# Mutating a minibinder against a cupin type-2 domain

The target is a cupin type-2 domain-containing protein.

Target sequence: MKEQEIIRKGEGNSYDYSQDHCFVKLASTETNGELCIVEDTLKPGFYLPRHHHKIMTEVFYFLVGEVKLIFDDETITCKPGDTITVPPNIWHAASCEKGGKMLTIFKNGQFDLYLEKLSKMTAKEFADAELMKAISAEFDIYEE

Starting binder: NKTLAEAQAMNAEVTKYAIESIQEALAEALNASGKSKEEALKNYLKKIKDGFKRVEKFKRIFLPPGQ

Every structure and binding effect described here was computed, not measured.

Variant 1. Phe62Leu changed a residue in the binder's second helix that rested against the target's Tyr17 and Phe126. The predicted outcome was a large loss of affinity. The variant could not be placed on the target with confidence, suggesting that leucine, though hydrophobic, could not replace a flat ring among these aromatic neighbors.

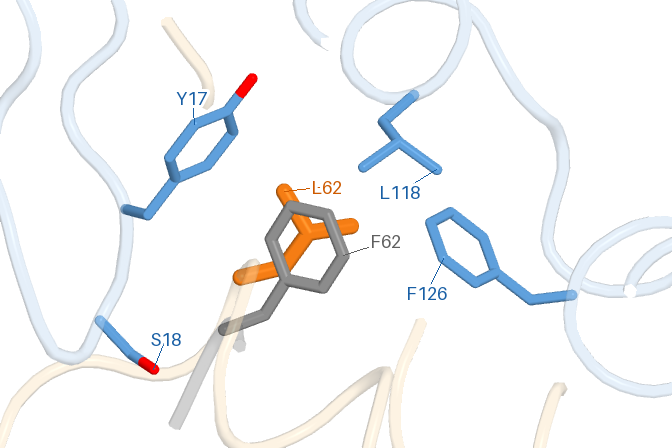
Phe62Leu near target Tyr17, Ser18, Leu118 and Phe126, with the old side chain gray, the new one orange and target residues blue. The close-ups each come from a single predicted structure, whose polar contacts are dashed; the description keeps to bonds found in a majority of the models.

Variant 2. Leu63His altered the loop after the second helix, where the leucine's backbone hydrogen-bonded to target Ser18. Against the current lead, still the starting design, it was predicted to be a far poorer binder. No reliable bound arrangement emerged. Histidine can offer the same backbone bond, so that contact alone did not explain the result.

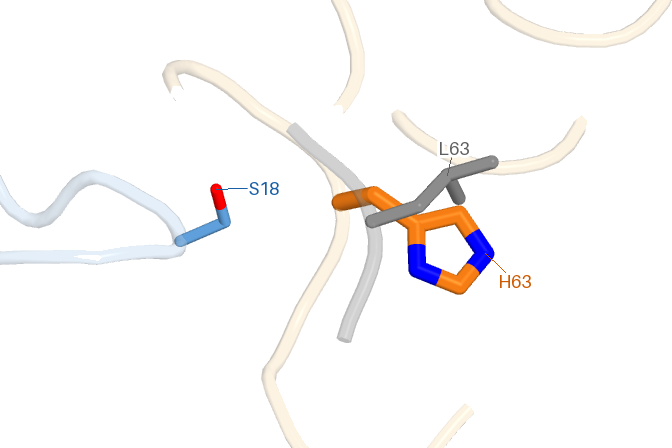
Leu63His beside target Ser18.

Variant 3. Glu13Ser shortened a first-helix residue that only grazed the target's Ala123. Computed binding was essentially unchanged. Serine brushed the same alanine, so the glutamate's length and charge probably contributed little.

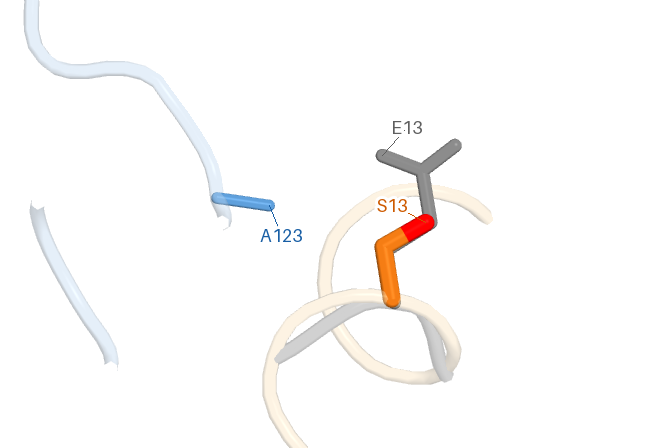
Glu13Ser beside target Ala123.

Variant 4. Phe62Gln put a polar amide in place of the ring touching target Tyr17 and Phe126. It was expected to come out far behind the current lead. As with leucine, the complex had no dependable geometry, again pointing to a need for an aromatic side chain.

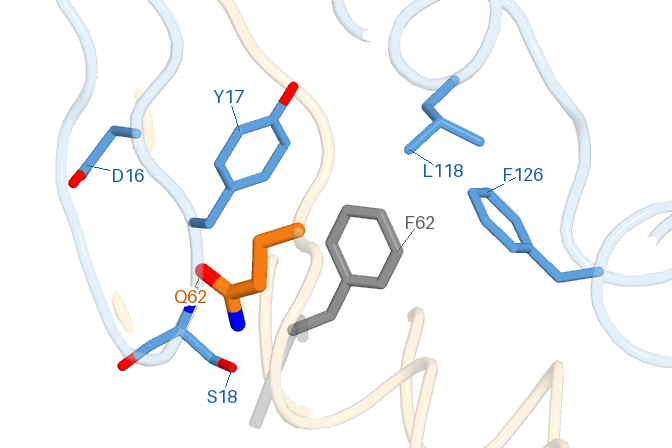
Phe62Gln near target Asp16, Tyr17, Ser18, Leu118 and Phe126.

Variant 5. Asn1Gln lengthened the binder's first residue, which lay against target Asp16 and hydrogen-bonded to its backbone. Predicted binding stayed about the same. Glutamine kept the contact but lost the hydrogen bond, which was probably worth little at a chain end, where residues tend to be mobile.

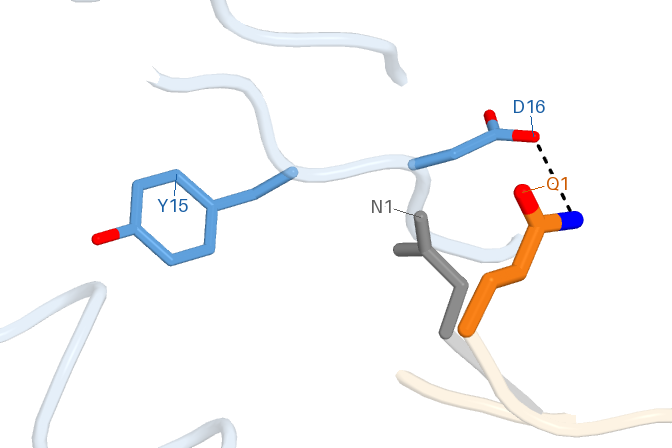
Asn1Gln beside target Tyr15 and Asp16.

Variant 6. Lys46Val removed a second-helix lysine that formed a salt bridge with target Glu130. For modelled binding, the mutation was roughly neutral. Valine made no lasting contact with the target. Surface salt bridges compete with water and often add little, which may have been the case here.

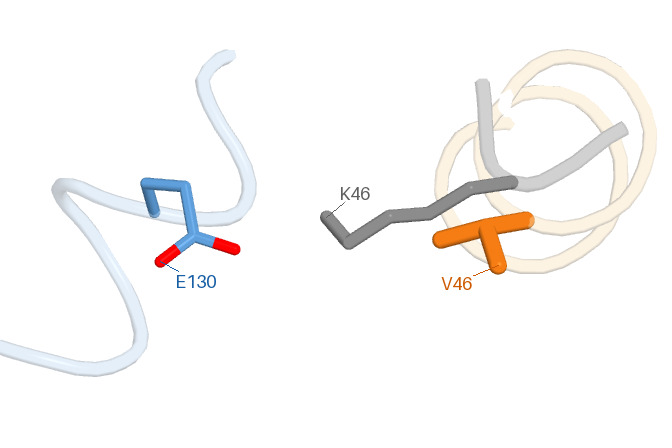
Lys46Val near target Glu130.

Variant 7. Ala18Val enlarged a first-helix residue that just reached the target's Ala127. The prediction was a gain of affinity, and this variant became the current lead. Valine settled against Ala127, while binder Arg54 gained contact with target Phe126 and a hydrogen bond to its backbone. The extra methyl groups probably filled a small nonpolar gap and helped seat the neighboring helix.

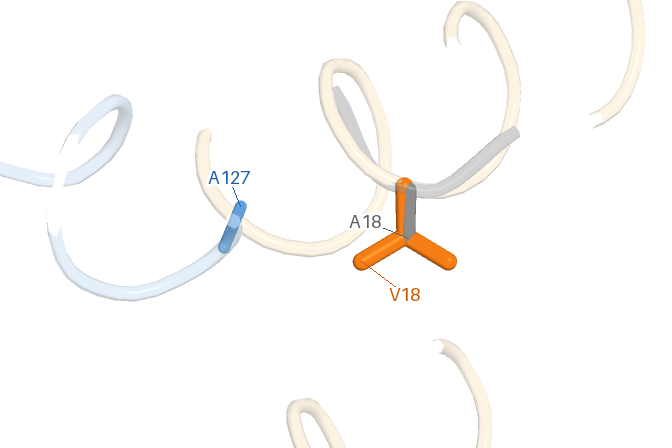
Ala18Val beside target Ala127.

Variant 8. Val18Ser swapped the valine resting on target Ala127 for a small polar residue. This was predicted to leave a poorer binder than the current lead. Serine hardly reached Ala127, and Arg54's new interactions with Phe126 disappeared, although binder Lys57 picked up target Met132. Like alanine, serine was probably too small to fill the gap.

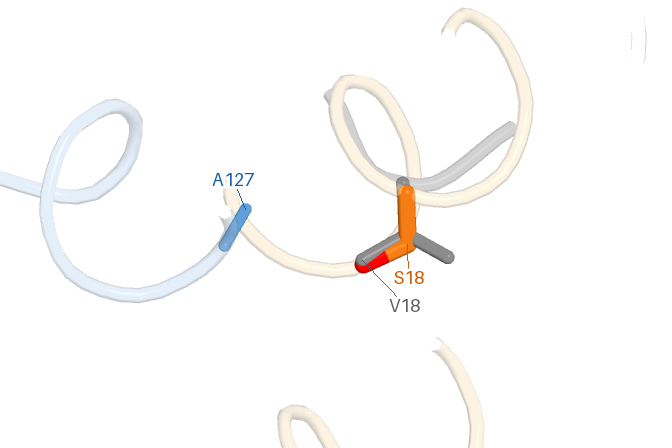
Val18Ser beside target Ala127.

Variant 9. Tyr17Glu replaced the binder's own Tyr17, a first-helix ring lying across target Ala123 and Lys124. Computed binding weakened sharply. Glutamate touched Lys124 and Ala127 but left Ala123, and formed no salt bridge with the lysine. This patch seemed to favor a broad covering ring over a complementary charge.

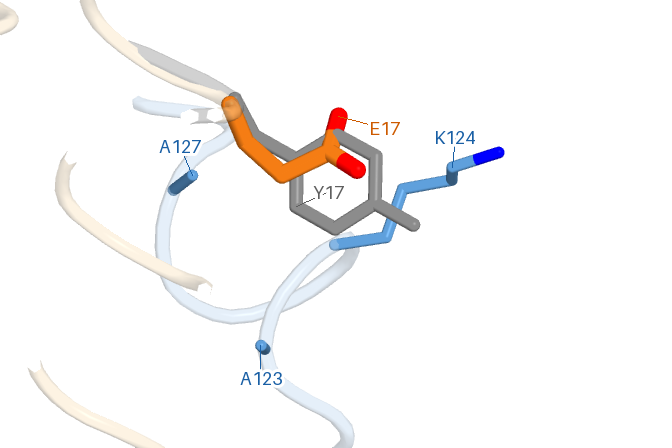
Binder Tyr17Glu near target Ala123, Lys124 and Ala127.

Variant 10. Phe62Tyr added a hydroxyl to the ring that met target Tyr17 and Phe126. It was expected to come out ahead, and became the current lead, keeping Val18. Tyrosine stayed against target Tyr17 but lost Phe126 and showed no new hydrogen bond. Keeping the ring may explain why it was tolerated where leucine and glutamine were not, but the contacts did not explain the gain.

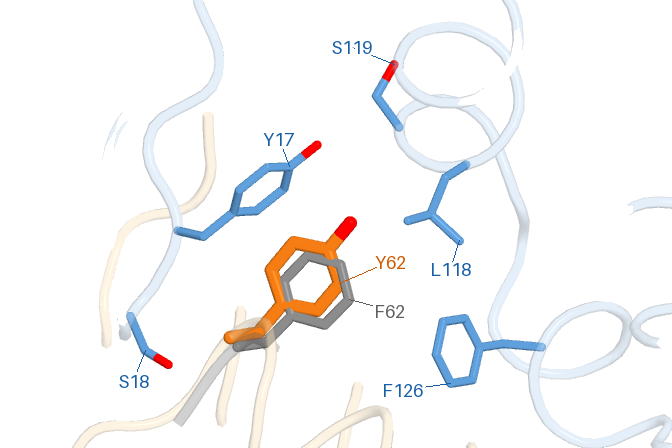
Phe62Tyr near target Tyr17, Ser18, Leu118, Ser119 and Phe126.

Variant 11. Arg54Gln changed a second-helix arginine that touched target Phe126, Ala127, Ala129 and Met132 and hydrogen-bonded to Phe126's backbone. Predicted binding was stronger, so Gln54 joined Val18 and Tyr62 in the current lead. Glutamine kept that bond and the contacts with Ala127, Ala129 and Met132, though it no longer lay against Phe126, and binder Lys57 lost a hydrogen bond to target Tyr114. A shorter, uncharged side chain may have suited this largely nonpolar patch better.

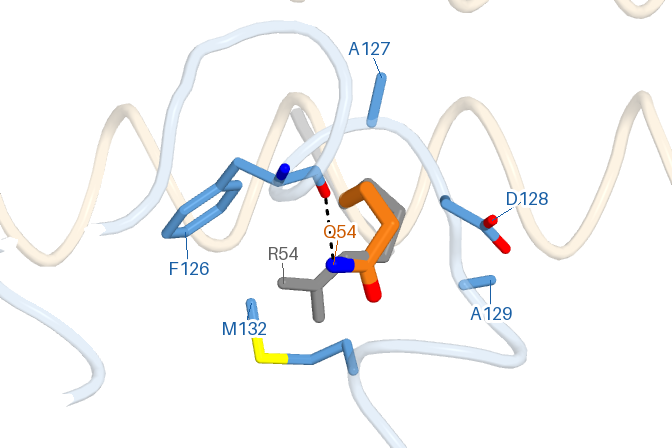
Arg54Gln near target Phe126, Ala127, Asp128, Ala129 and Met132.

Variant 12. Gln54Met removed the amide that bonded to target Phe126's backbone from a side chain also touching Ala127, Ala129 and Met132. The modelled effect on binding was about neutral, and glutamine stayed. Methionine held the nonpolar contacts without the hydrogen bond. Either the bond mattered little or a more hydrophobic side chain made up for it.

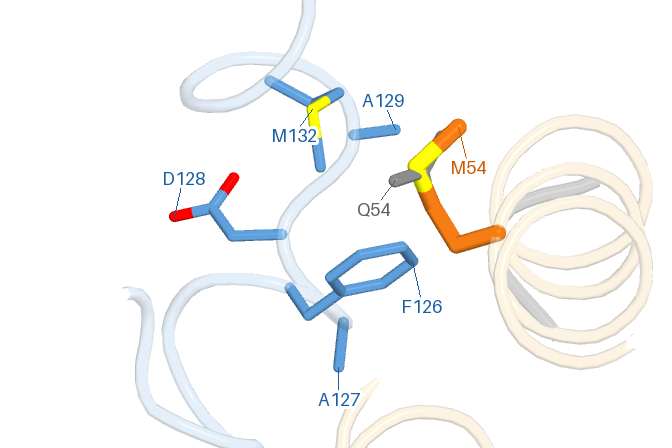
Gln54Met near target Phe126, Ala127, Asp128, Ala129 and Met132.

Variant 13. Tyr62Phe took the hydroxyl back off the ring resting on target Tyr17. The predicted outcome was a loss of affinity. Phenylalanine kept Tyr17 and regained Phe126, so touching more of the target did not bring a better result. The preference for tyrosine held with Gln54 present, though its cause remained unclear.

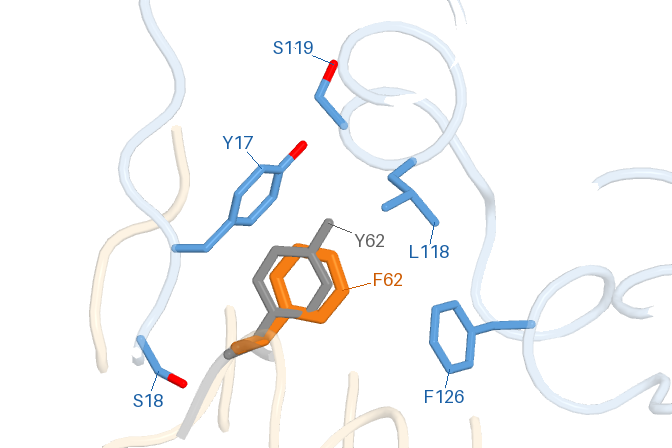
Tyr62Phe near target Tyr17, Ser18, Leu118, Ser119 and Phe126.

Variant 14. Ile61Thr changed a residue late in the second helix, whose side chain met target Tyr17 and whose backbone hydrogen-bonded to Ser18. It was predicted to make a poorer binder than the current lead. All those contacts survived. The likely cost was in their quality, since threonine offers an aromatic ring less hydrophobic surface than isoleucine does.

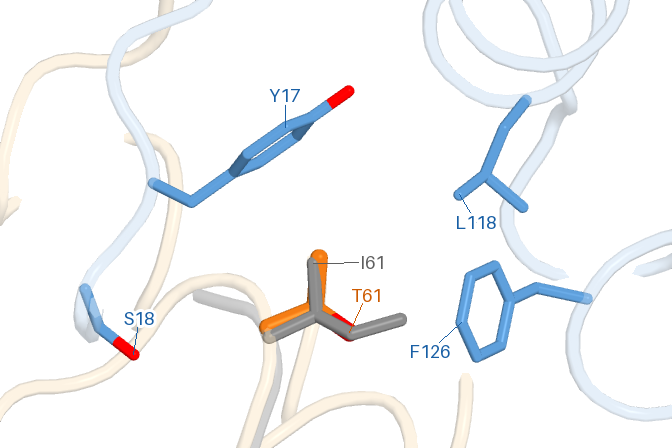
Ile61Thr near target Tyr17, Ser18, Leu118 and Phe126.

Variant 15. Phe58Ala removed a second-helix ring that leaned on target Phe126. Computed binding weakened greatly. Alanine still touched Phe126, but the surroundings shifted. Binder Tyr62 reached Phe126, Glu13 lost its contact with target Ala123, and backbone bonds from Arg60 and Ile61 to target Ser18 gave way to contacts from Lys59 and Pro65. The ring's bulk had probably held this region in register.

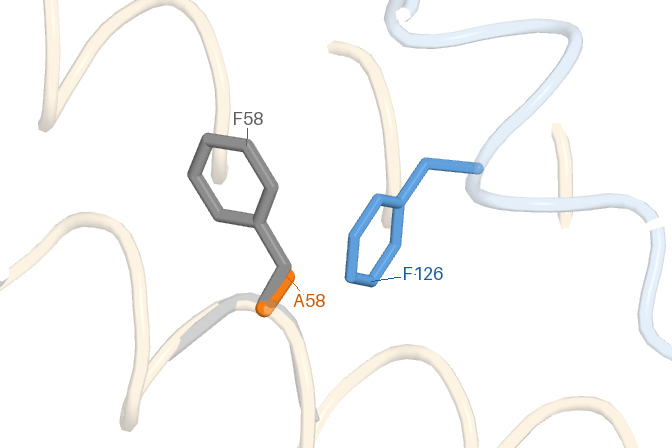
Phe58Ala beside target Phe126.

Variant 16. Gln54Phe put a ring where glutamine had bonded to target Phe126's backbone and touched Ala127, Ala129 and Met132. It was expected to fall far behind the current lead. No trustworthy complex was obtained. Since methionine had been tolerated without the hydrogen bond, the likelier problem was a wide, rigid side chain in a space suited to slender, flexible ones.

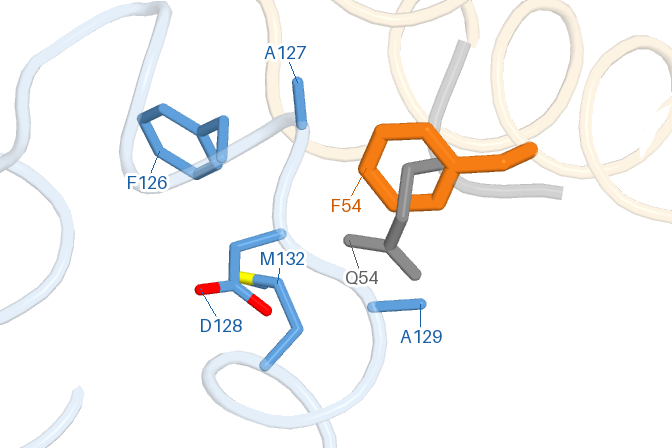
Gln54Phe near target Phe126, Ala127, Asp128, Ala129 and Met132.

Variant 17. Leu63Lys placed a positive charge on the loop residue whose backbone bonded to target Ser18. Predicted binding was much weaker. Lysine touched Ser18 and formed a salt bridge with target Asp16, but lost the backbone bond and sat near the target's positive Lys43. Other contacts shifted too: binder Asn1 lost its bond to Asp16, Gln54 left Ala127, and Lys57 traded Phe126 for a hydrogen bond to Ser136. Together with the histidine result, this suggested that polar side chains here unsettle the fit, even when they find a partner.

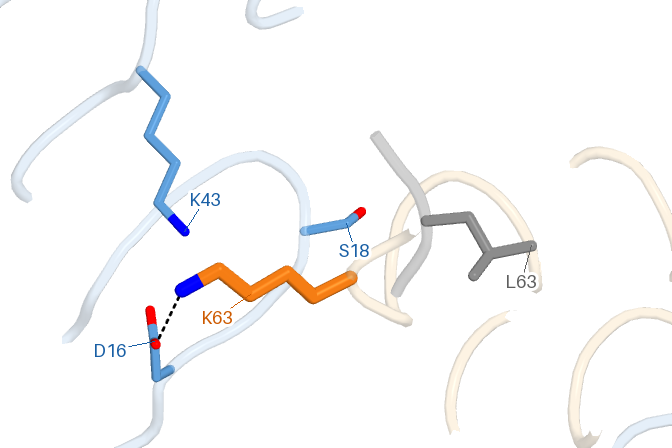
Leu63Lys near target Asp16, Ser18 and Lys43.

Variant 18. Lys59Pro changed a second-helix residue with only a glancing contact to target Ser18. For modelled binding, it was strongly detrimental. The binder's position on the target became uncertain. Proline lacks the backbone NH that a helix needs, so it probably distorted the segment carrying Phe58, Ile61 and Tyr62.

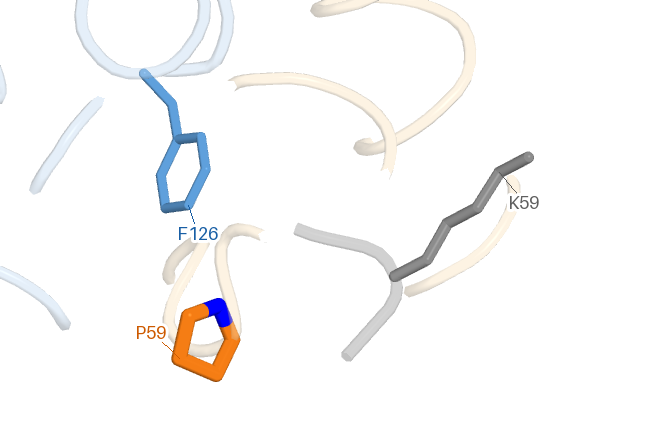
Lys59Pro laid onto the earlier design's pose, with target Phe126 drawn.

Variant 19. Glu13Phe enlarged the first-helix glutamate, which in the current lead rested against target Ala123. The prediction was a large loss of affinity. Phenylalanine covered Ala123 and Lys124, while the binder's Tyr17 moved off both and onto Ala127. Binder Met10 lost target Thr122, and Tyr62 gained contact with Phe126 and a hydrogen bond to Leu118's backbone. The new ring apparently competed with binder Tyr17 for the same surface, a problem the small serine would not have posed.

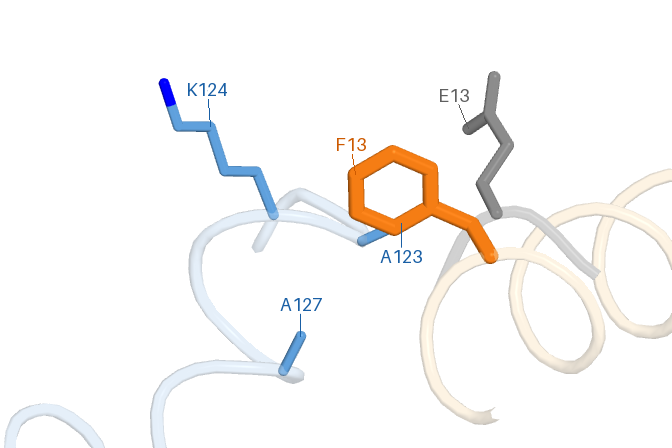
Glu13Phe near target Ala123, Lys124 and Ala127.

The best design overall was variant 11, carrying Ala18Val, Arg54Gln and Phe62Tyr. It was predicted to bind far better than the starting design, with a confidently modelled interface.

Final binder: NKTLAEAQAMNAEVTKYVIESIQEALAEALNASGKSKEEALKNYLKKIKDGFKQVEKFKRIYLPPGQ

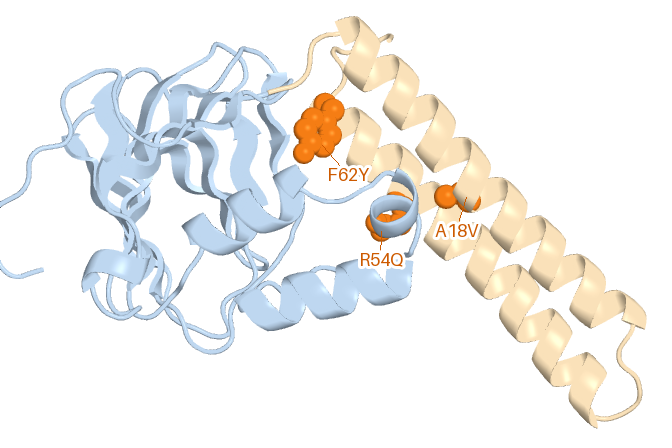
The whole final complex, with the target pale blue, the binder pale orange and side chains that differ from the start as orange spheres.

The predictions favor a binder that fits closely against two parts of this target. Along the stretch from target Ala123 to Met132, they favor a ring at binder position 17 over Ala123 and Lys124, a compact hydrophobe such as valine at 18 against Ala127, and phenylalanine at 58 against Phe126. Position 54 does best with a flexible, uncharged side chain such as glutamine or methionine. Binder Met10, Val14 and Lys57 also touch this stretch, but were not varied.

At the target's Tyr17 and Ser18, the predictions favor isoleucine at binder position 61, an aromatic ring at 62, preferably tyrosine, and leucine at 63, with the backbone of residues 60, 61 and 63 placed to hydrogen-bond to Ser18. The salt bridge from binder Lys46 and the hydrogen bond from Asn1 each appear dispensable. The computed results argue against crowding positions 13 or 54 with phenylalanine, putting proline at 59, and replacing the hydrophobic and aromatic anchors with smaller or polar residues, even for the sake of a new salt bridge.